# Swapping residues in a nanobody against dipicolinate synthase

The target was dipicolinate synthase from Streptococcus, possibly a single domain of it.

Target sequence: MYQVVKMQAEFEPWWFFEDWQKNITESADFIQFDEALVCFKEEWQRLYQKLPCYQSRQTLLAAFWSSKEQYWCEECADYLQNYHSLLLLEDWEIVSQKHYIACFEQQKGLVSFSG

Starting nanobody, numbered sequentially along the chain: QVQLVESGGGLVQAGASLRLSCAASGSLSSIRIISMGWYRQAPGKQRELVAAIGAESGRTNYADSVKGRFTISRDRAKNMVYLQMNSLKPEDTAVYYCNFKYYAGYGLEGSWGQGTQVTVSS

In silico complex, binder last:
């Protein structure tokens, strides 16, 4: 079972913090990997066209953002960055290595050093 | 989970310099650090921001009272944050606290150090 997941948070999708699924905005289930991949590619292109910065990984996890979507955090004394993220998951986990796709390993814009 | 230890405080004369250091330890690979900063609290006063730096952006913010004299910096590889304090004044006398803001699962969290005393005599 495969999931194509969209989420929004003040952090990238690859952290998988406890309760990370509460940040999901949309999800879809697929029995076949190739069906999930078609959906993932379509959503990736839509986000690519809407948002100028991204970090995409061959593990089929991607974060897209705009510096115009920053929100002041008083207790941080800095701005928080909103990320629009896209995930293709296998049983709600990172896909098996056989499903990695090298051409998705790409980025544009300032990316997190610790990510 | 994240432990912070300040060092570098002391007693100095007005006009002198000090460099504060803050070392972070603990579950650092499992958190998304957002910002790091220095706060201070003088006797009988509220804790106030001195300087903050964005962990990834490097954007700095300073209290007006320290602009031009203090510089915040970070060492991302060592998980250190520093405060270079030049041209110290008696008004800078306070306990200085390091603070990290980060995500670790349940929203934005923060950790504080125990503080280091800075005393500036005239």
């Amino acid at each position: 079972m495969y999931q194509v997941v969209k989420m929004q948070a003040e952090f990238e999708p690859w952290w998988f913090f406890e309760d990370w699924q509460k940040n999901i905005t949309e999800s879809a289930d697929f029995i076949q990997f190739d069906e999930a991949l078609v959906c993932f590619k379509e959503e990736w292109q839509r986000l690519y066209q809407k948002l100028p910065c991204y970090q995409s990984r061959q593990t089929l996890l991607a974060a897209f953002w705009s510096s115009k979507e920053q929100y002041w955090c008083e207790e941080c004394a800095d701005y928080l960055q909103n990320y629009h993220s896209l995930l293709l998951l296998e049983d709600w986990e990172i896909v098996s290595q056989k499903h990695y796709i090298a051409c998705f390993e790409q980025q544009k814009g300032l990316v997190s050093f610790s990510g | 989970q994240v432990q912070l230890v300040e060092s570098g405080g002391g007693l100095v004369q007005a006009g002198a310099s000090l460099r504060l250091s803050c070392a972070a330890s603990g579950s650092l690979s499992s958190i998304r650090i957002i910002s790091m900063g220095w706060y201070r609290q003088a006797p009988g006063k509220q804790r106030e921001l001195v300087a903050a730096i964005g962990a990834e952006s490097g954007r700095t913010n300073y209290a007006d009272s320290v602009k031009g004299r203090f510089t915040i910096s970070r060492d991302r590889a060592k998980n250190m944050v520093y405060l270079q304090m030049n041209s110290l004044k008696p008004e800078d006398t306070a306990v200085y606290y390091c603070n990290f803001k980060y995500y670790a699962g349940y929203g934005l969290e923060g950790s504080w150090g125990q503080g280091t005393q800075v005393t500036v005599s005239s």

All structures and binding effects described here were computed, not measured.

## 1. S35H and Y106F

The computed verdict on the S35H, Y106F mutant was strongly detrimental. In CDR1, H35 kept serine's hydrogen bond to the backbone of target C76, while CDR3 position 106 stayed only loosely near target E18 and D19. The nanobody's L108, however, lost its packing against C76. The bulkier histidine may have crowded that spot, but neither swap was tested alone.

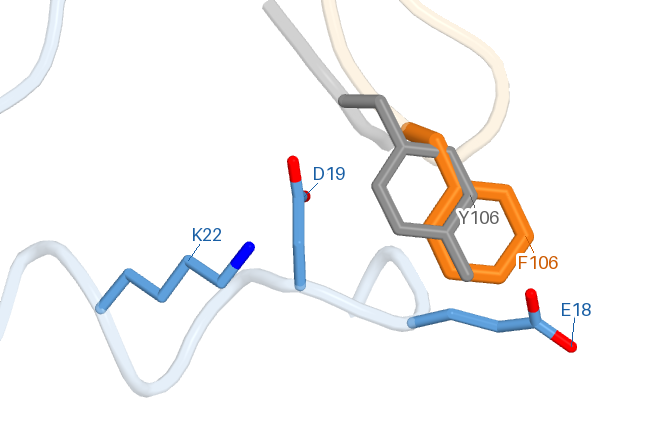
Y106F beside target E18, D19 and K22, with the old side chain gray, the new one orange and target residues blue. Here and below, any dashes link polar atoms that lie close in one sampled model; the description keeps to bonds found in a majority of the models.

## 2. R32N and Y106L

With R32N and Y106L, binding was expected to be far weaker than that of the current lead, still the starting design. The mutant could not be placed reliably on the target. In CDR1, R32 had formed a salt bridge with target E12, lain against W15 and F17, and hydrogen-bonded to Y83. Asparagine lacks both arginine's charge and its reach, making it a likelier cause than the swap at peripheral Y106.

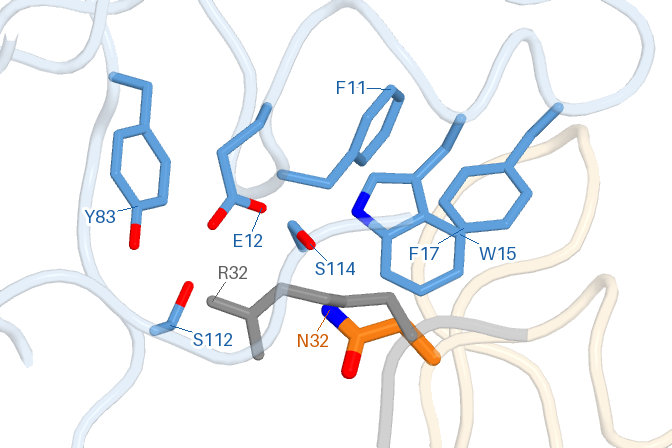
R32N with target residues including E12, W15, F17 and Y83.

## 3. Y103G and A104S

Following Y103G and A104S, the modelled complex was much less stable, and its arrangement was uncertain. The ring of Y103 in CDR3 had rested against target E10, F11 and F17, whereas neighboring A104 only grazed F17. Glycine offers no side chain to this aromatic patch and makes a loop more flexible, either of which could explain the loss.

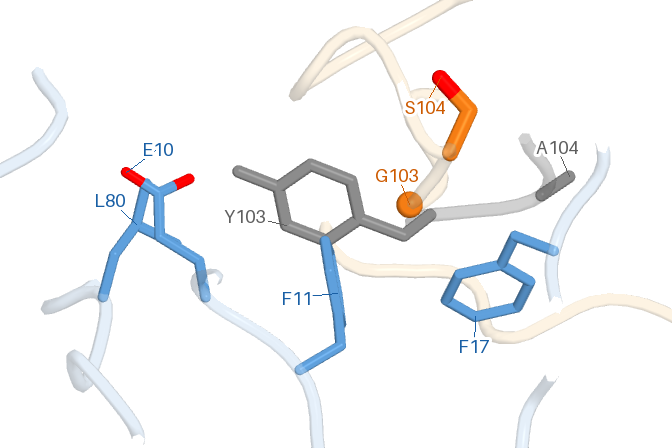
Y103G and A104S with target E10, F11, F17 and L80.

## 4. I34Y and S35G

Predicted binding with I34Y and S35G worsened. In CDR1, Y34 retained isoleucine's packing against target C76 and L80 and added a hydrogen bond to the E10 backbone. G35 lost serine's hydrogen bond to C76, and the nanobody's L108 came away from target E75 and C76. New hydrogen bonds from nanobody R32, G54 and S57 apparently did not compensate.

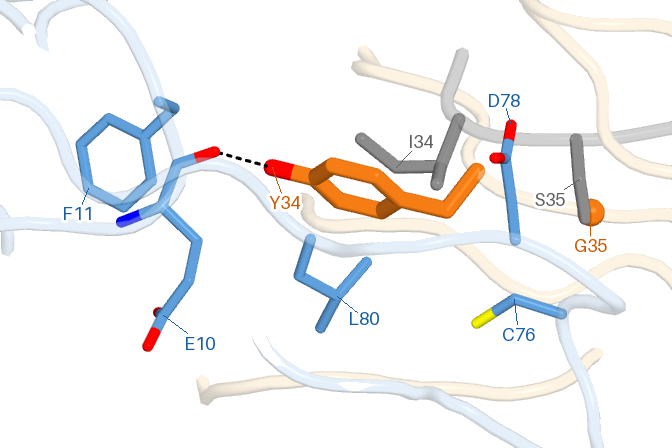
I34Y and S35G with target E10, F11, C76, D78 and L80.

## 5. I31L and Y103F

Applied to this nanobody, I31L and Y103F were predicted to benefit binding. F103 kept the contacts with target E10, F11 and F17 and also reached L80. Removing tyrosine's hydroxyl may have let the ring settle better into these largely nonpolar surroundings. In CDR1, L31 merely brushed target W15, though it could have helped indirectly. Both swaps were carried forward in the current lead.

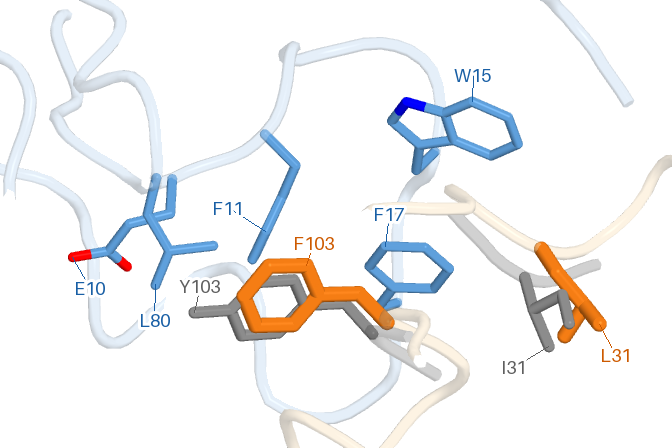
Y103F and I31L with target E10, F11, W15, F17 and L80.

## 6. F103V and L108V

For the F103V, L108V mutant, the computed verdict was severely detrimental, and no dependable binding arrangement emerged. Both swaps shortened CDR3 side chains: F103 had covered the target's aromatic patch, and L108 had leaned on target E75 and C76. Valine is hydrophobic too, but was probably too short for one or both jobs.

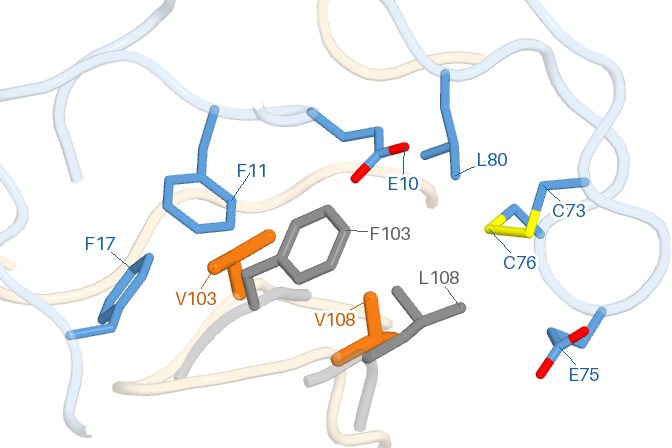
F103V and L108V, laid onto the earlier design's pose, with target residues including F11, F17, E75 and C76.

## 7. S30N and R32W

For S30N with R32W, the expectation was far weaker binding than the current lead's, and the mutant's position on the target was unresolved. S30 in CDR1 had only skimmed target W15 and F17. Tryptophan at 32 might seem suited to those rings, but it cannot replace arginine's salt bridge to target E12, which was plausibly the greater loss.

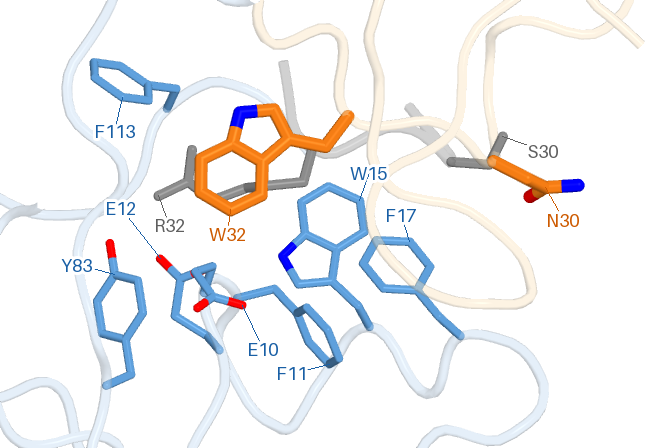
R32W and S30N with target residues including E12, W15, F17 and Y83.

## 8. L28N and A52I

After L28N and A52I, the complex was predicted to be much less stable. CDR1 position 28 made no consistent target contact before or after. In CDR2, I52 pressed against target C76 and A77, which alanine had hardly reached. That added contact does not explain the result; crowding by isoleucine or a change in CDR1's shape are both possibilities.

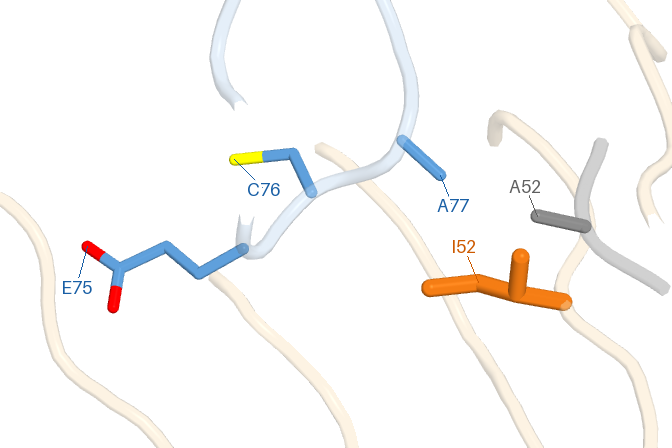
A52I with target E75, C76 and A77.

## 9. A104S and G105S

Modelled binding with A104S and G105S improved. In CDR3, G105 had sat at the fringe of target F17 and E18, whereas S105 nestled against E18 and hydrogen-bonded to its backbone. A small hydroxyl suits such an accessible loop backbone, so this was the likelier source of the gain, as position 104 still only grazed F17. The nanobody's S35 lost its packing on target C76 but kept its hydrogen bond. Both swaps joined the current lead.

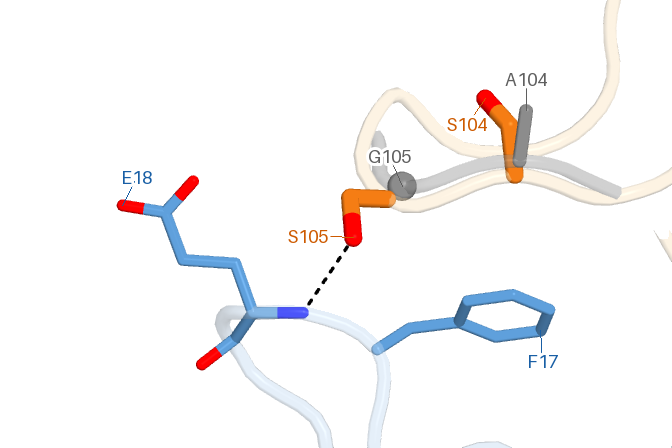
G105S and A104S with target F17 and E18.

## 10. L31I and S35G

Introduced together, L31I and S35G were predicted to harm binding badly, leaving no trustworthy model of the complex. Glycine removed the hydroxyl with which S35 could bond to the backbone of target C76. L31 had had little contact beyond a brush with target W15, but isoleucine branches closer to the backbone and might have altered CDR1. The two effects could not be separated.

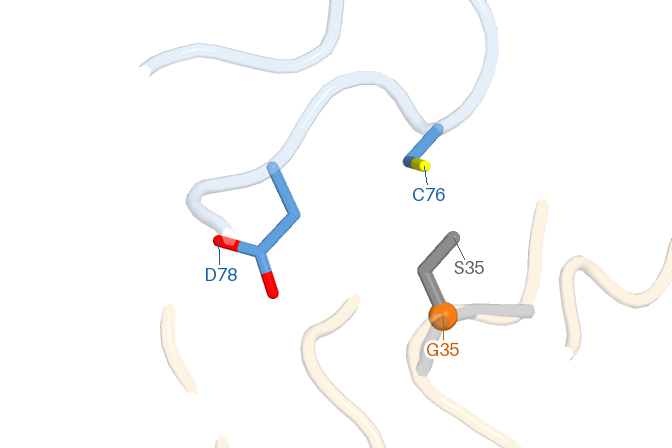
S35G, laid onto the earlier design's pose, with target C76 and D78.

## 11. S35G and G107R

The S35G, G107R mutant received a computed verdict of inconsequential, and the current lead stayed. G35 lost the hydrogen bond to target C76, and R107 in CDR3 found no lasting partner. The nanobody shifted, bringing its Y39 and A52 against target E75, with Y39 forming a hydrogen bond. This may have offset three lost contacts: nanobody R32 with target Y83, L49 with A77, and F103 with L80.

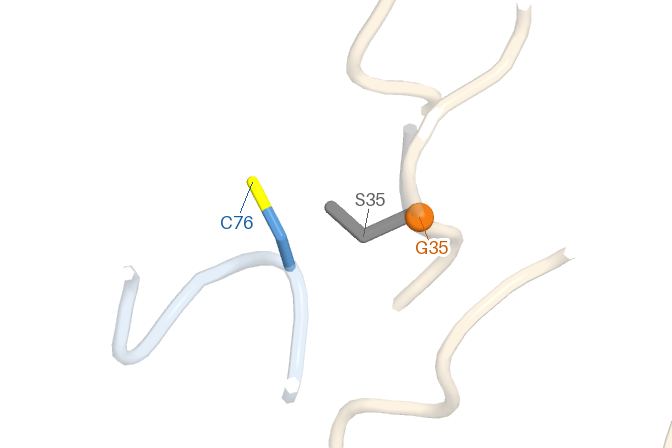
S35G with target C76, with the old binder laid onto the new pose.

## 12. L31I and G107R

Given L31I and G107R, we expected binding to fall far below the current lead's. I31 lightly touched target W15 and F17, and R107 again engaged nothing consistently. The same three contacts disappeared, this time without the gains at target E75, although nanobody R32, S35 and E56 made new contacts. Both L31I mutants had fared very poorly, which suggested that leucine mattered indirectly, without proving it.

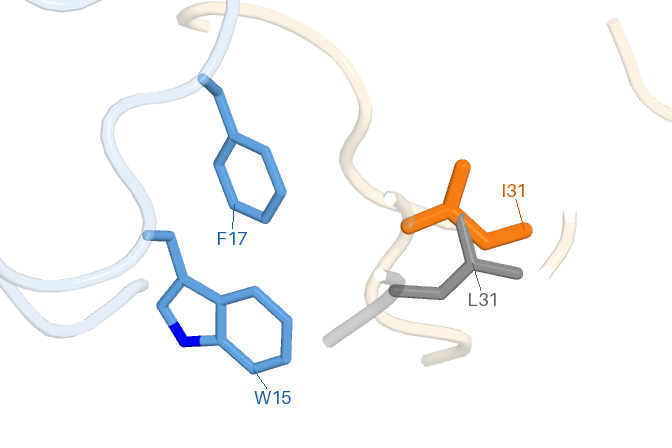
L31I with target W15 and F17.

## 13. K101L and S104A

Following K101L and S104A, the computed complex was less stable. In CDR3, L101 preserved lysine's packing against target E75 and C76 but could not form its salt bridge with E75. Nanobody S105 also lost its hydrogen bond to target E18, and F103 left L80, while new hydrogen bonds appeared in CDR2. Losing the charge probably hurt, though the swap at 104 may have unsettled the loop too.

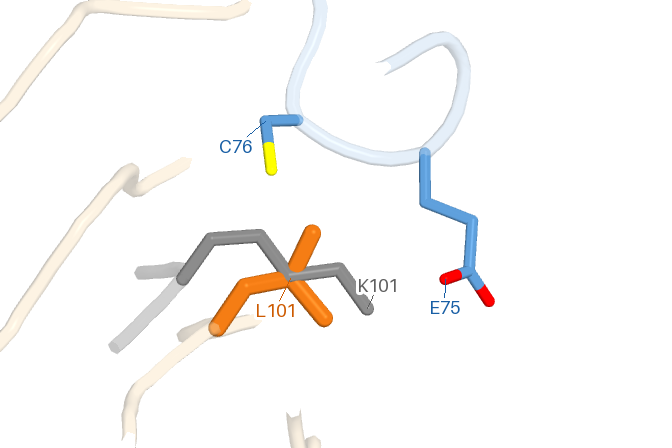
K101L with target E75 and C76.

## 14. L31K and S104D

Predicted binding with L31K and S104D held about level, so neither swap was kept. K31 remained at the margin of target W15, and D104 at the margin of F17. Both positions were probably exposed enough to accommodate a charge. Lysine, like leucine, is unbranched next to the backbone, which might explain why it was tolerated when the isoleucine mutants struggled.

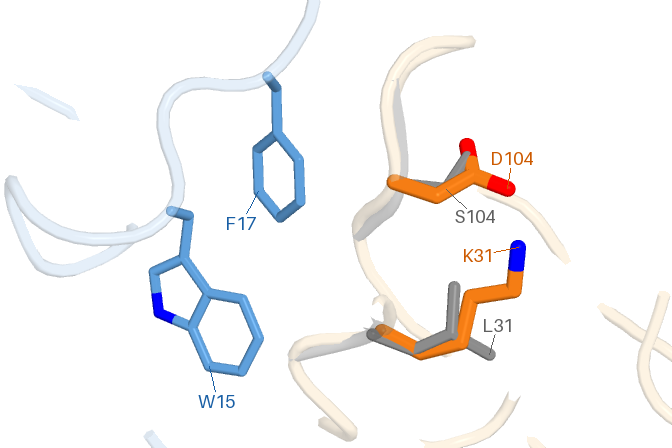
L31K and S104D with target W15 and F17.

## 15. R32W and S105R

Applied to the current lead, R32W and S105R were predicted to be highly detrimental, with no convincing placement on the target. Tryptophan again removed the charge that had paired with target E12. Arginine at 105 offered a potential partner for target E18, but may have been too large to sit against its backbone as serine had. Either swap could have been responsible.

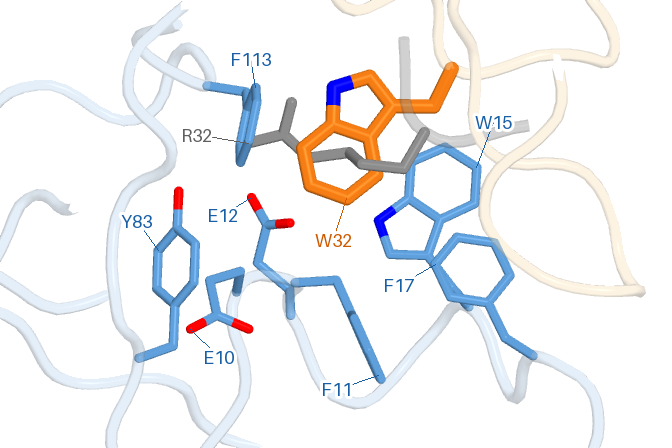
R32W with target residues including E12, W15, F17 and Y83.

## 16. I34T and R59Q

The computed verdict on I34T with R59Q was detrimental. T34 still met target L80 but no longer packed against C76, and in CDR2, Q59 lost arginine's contact with target Y79. Nanobody E56 also came close to target E12, pairing two negative charges. Reduced packing and this repulsion probably outweighed the contacts gained by nanobody R32 and S35.

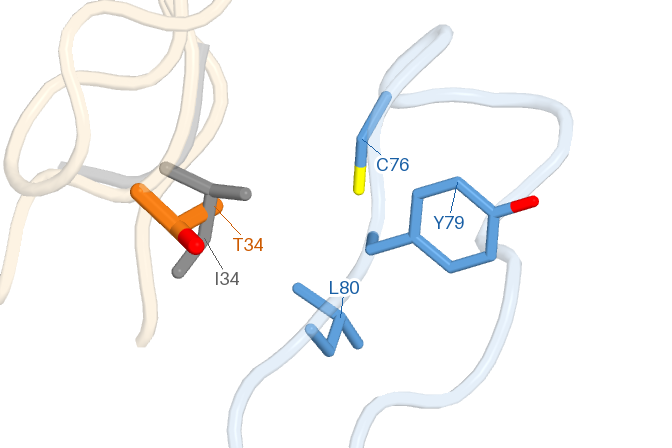
I34T with target C76, Y79 and L80.

## What this target wants from a binder

The best design came from mutant 9 and carried I31L, Y103F, A104S and G105S. It was predicted to bind far better than the starting nanobody, with a confidently modelled interface.

Final sequence: QVQLVESGGGLVQAGASLRLSCAASGSLSSLRIISMGWYRQAPGKQRELVAAIGAESGRTNYADSVKGRFTISRDRAKNMVYLQMNSLKPEDTAVYYCNFKYFSSYGLEGSWGQGTQVTVSS

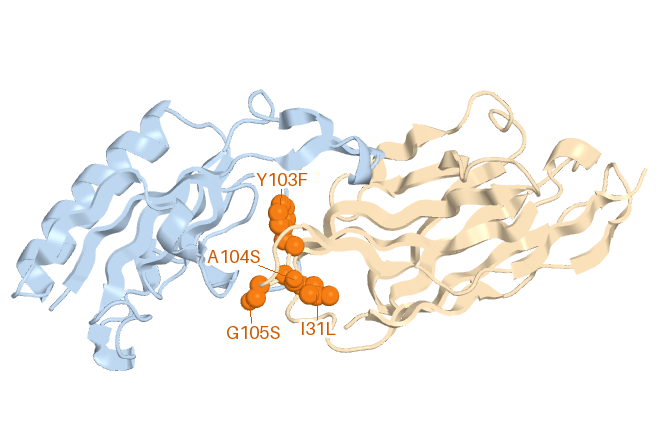
The whole final complex, with the target pale blue, the binder pale orange and side chains that differ from the start as orange spheres.

Because swaps came in pairs, preferences at single positions remain inferences. At the target's aromatic patch, the predictions favored arginine at nanobody position 32, to pair with E12 and contact W15 and Y83, and a ring at 103, preferably phenylalanine, against F11, F17 and L80. Nearby, they favored a small hydrogen-bonding serine at 105 for the backbone of target E18.

Around target E75 and C76, they favored lysine at 101 for the salt bridge, with isoleucine at 34 and leucine at 108 for packing. Serine at 35 supplied a backbone hydrogen bond, though one mutant managed without it in a shifted pose. Nanobody L49, E56 and R59 completed the interface against target A77, S112 and Y79, respectively.

The predictions argued against replacing R32, shrinking the ring at 103, removing the charge at 101, returning to isoleucine at 31, and probably adding bulk at 35 or 52. Position 104 appeared tolerant. Extra contacts alone did not ensure a better predicted binder, especially when they came at the expense of established ones.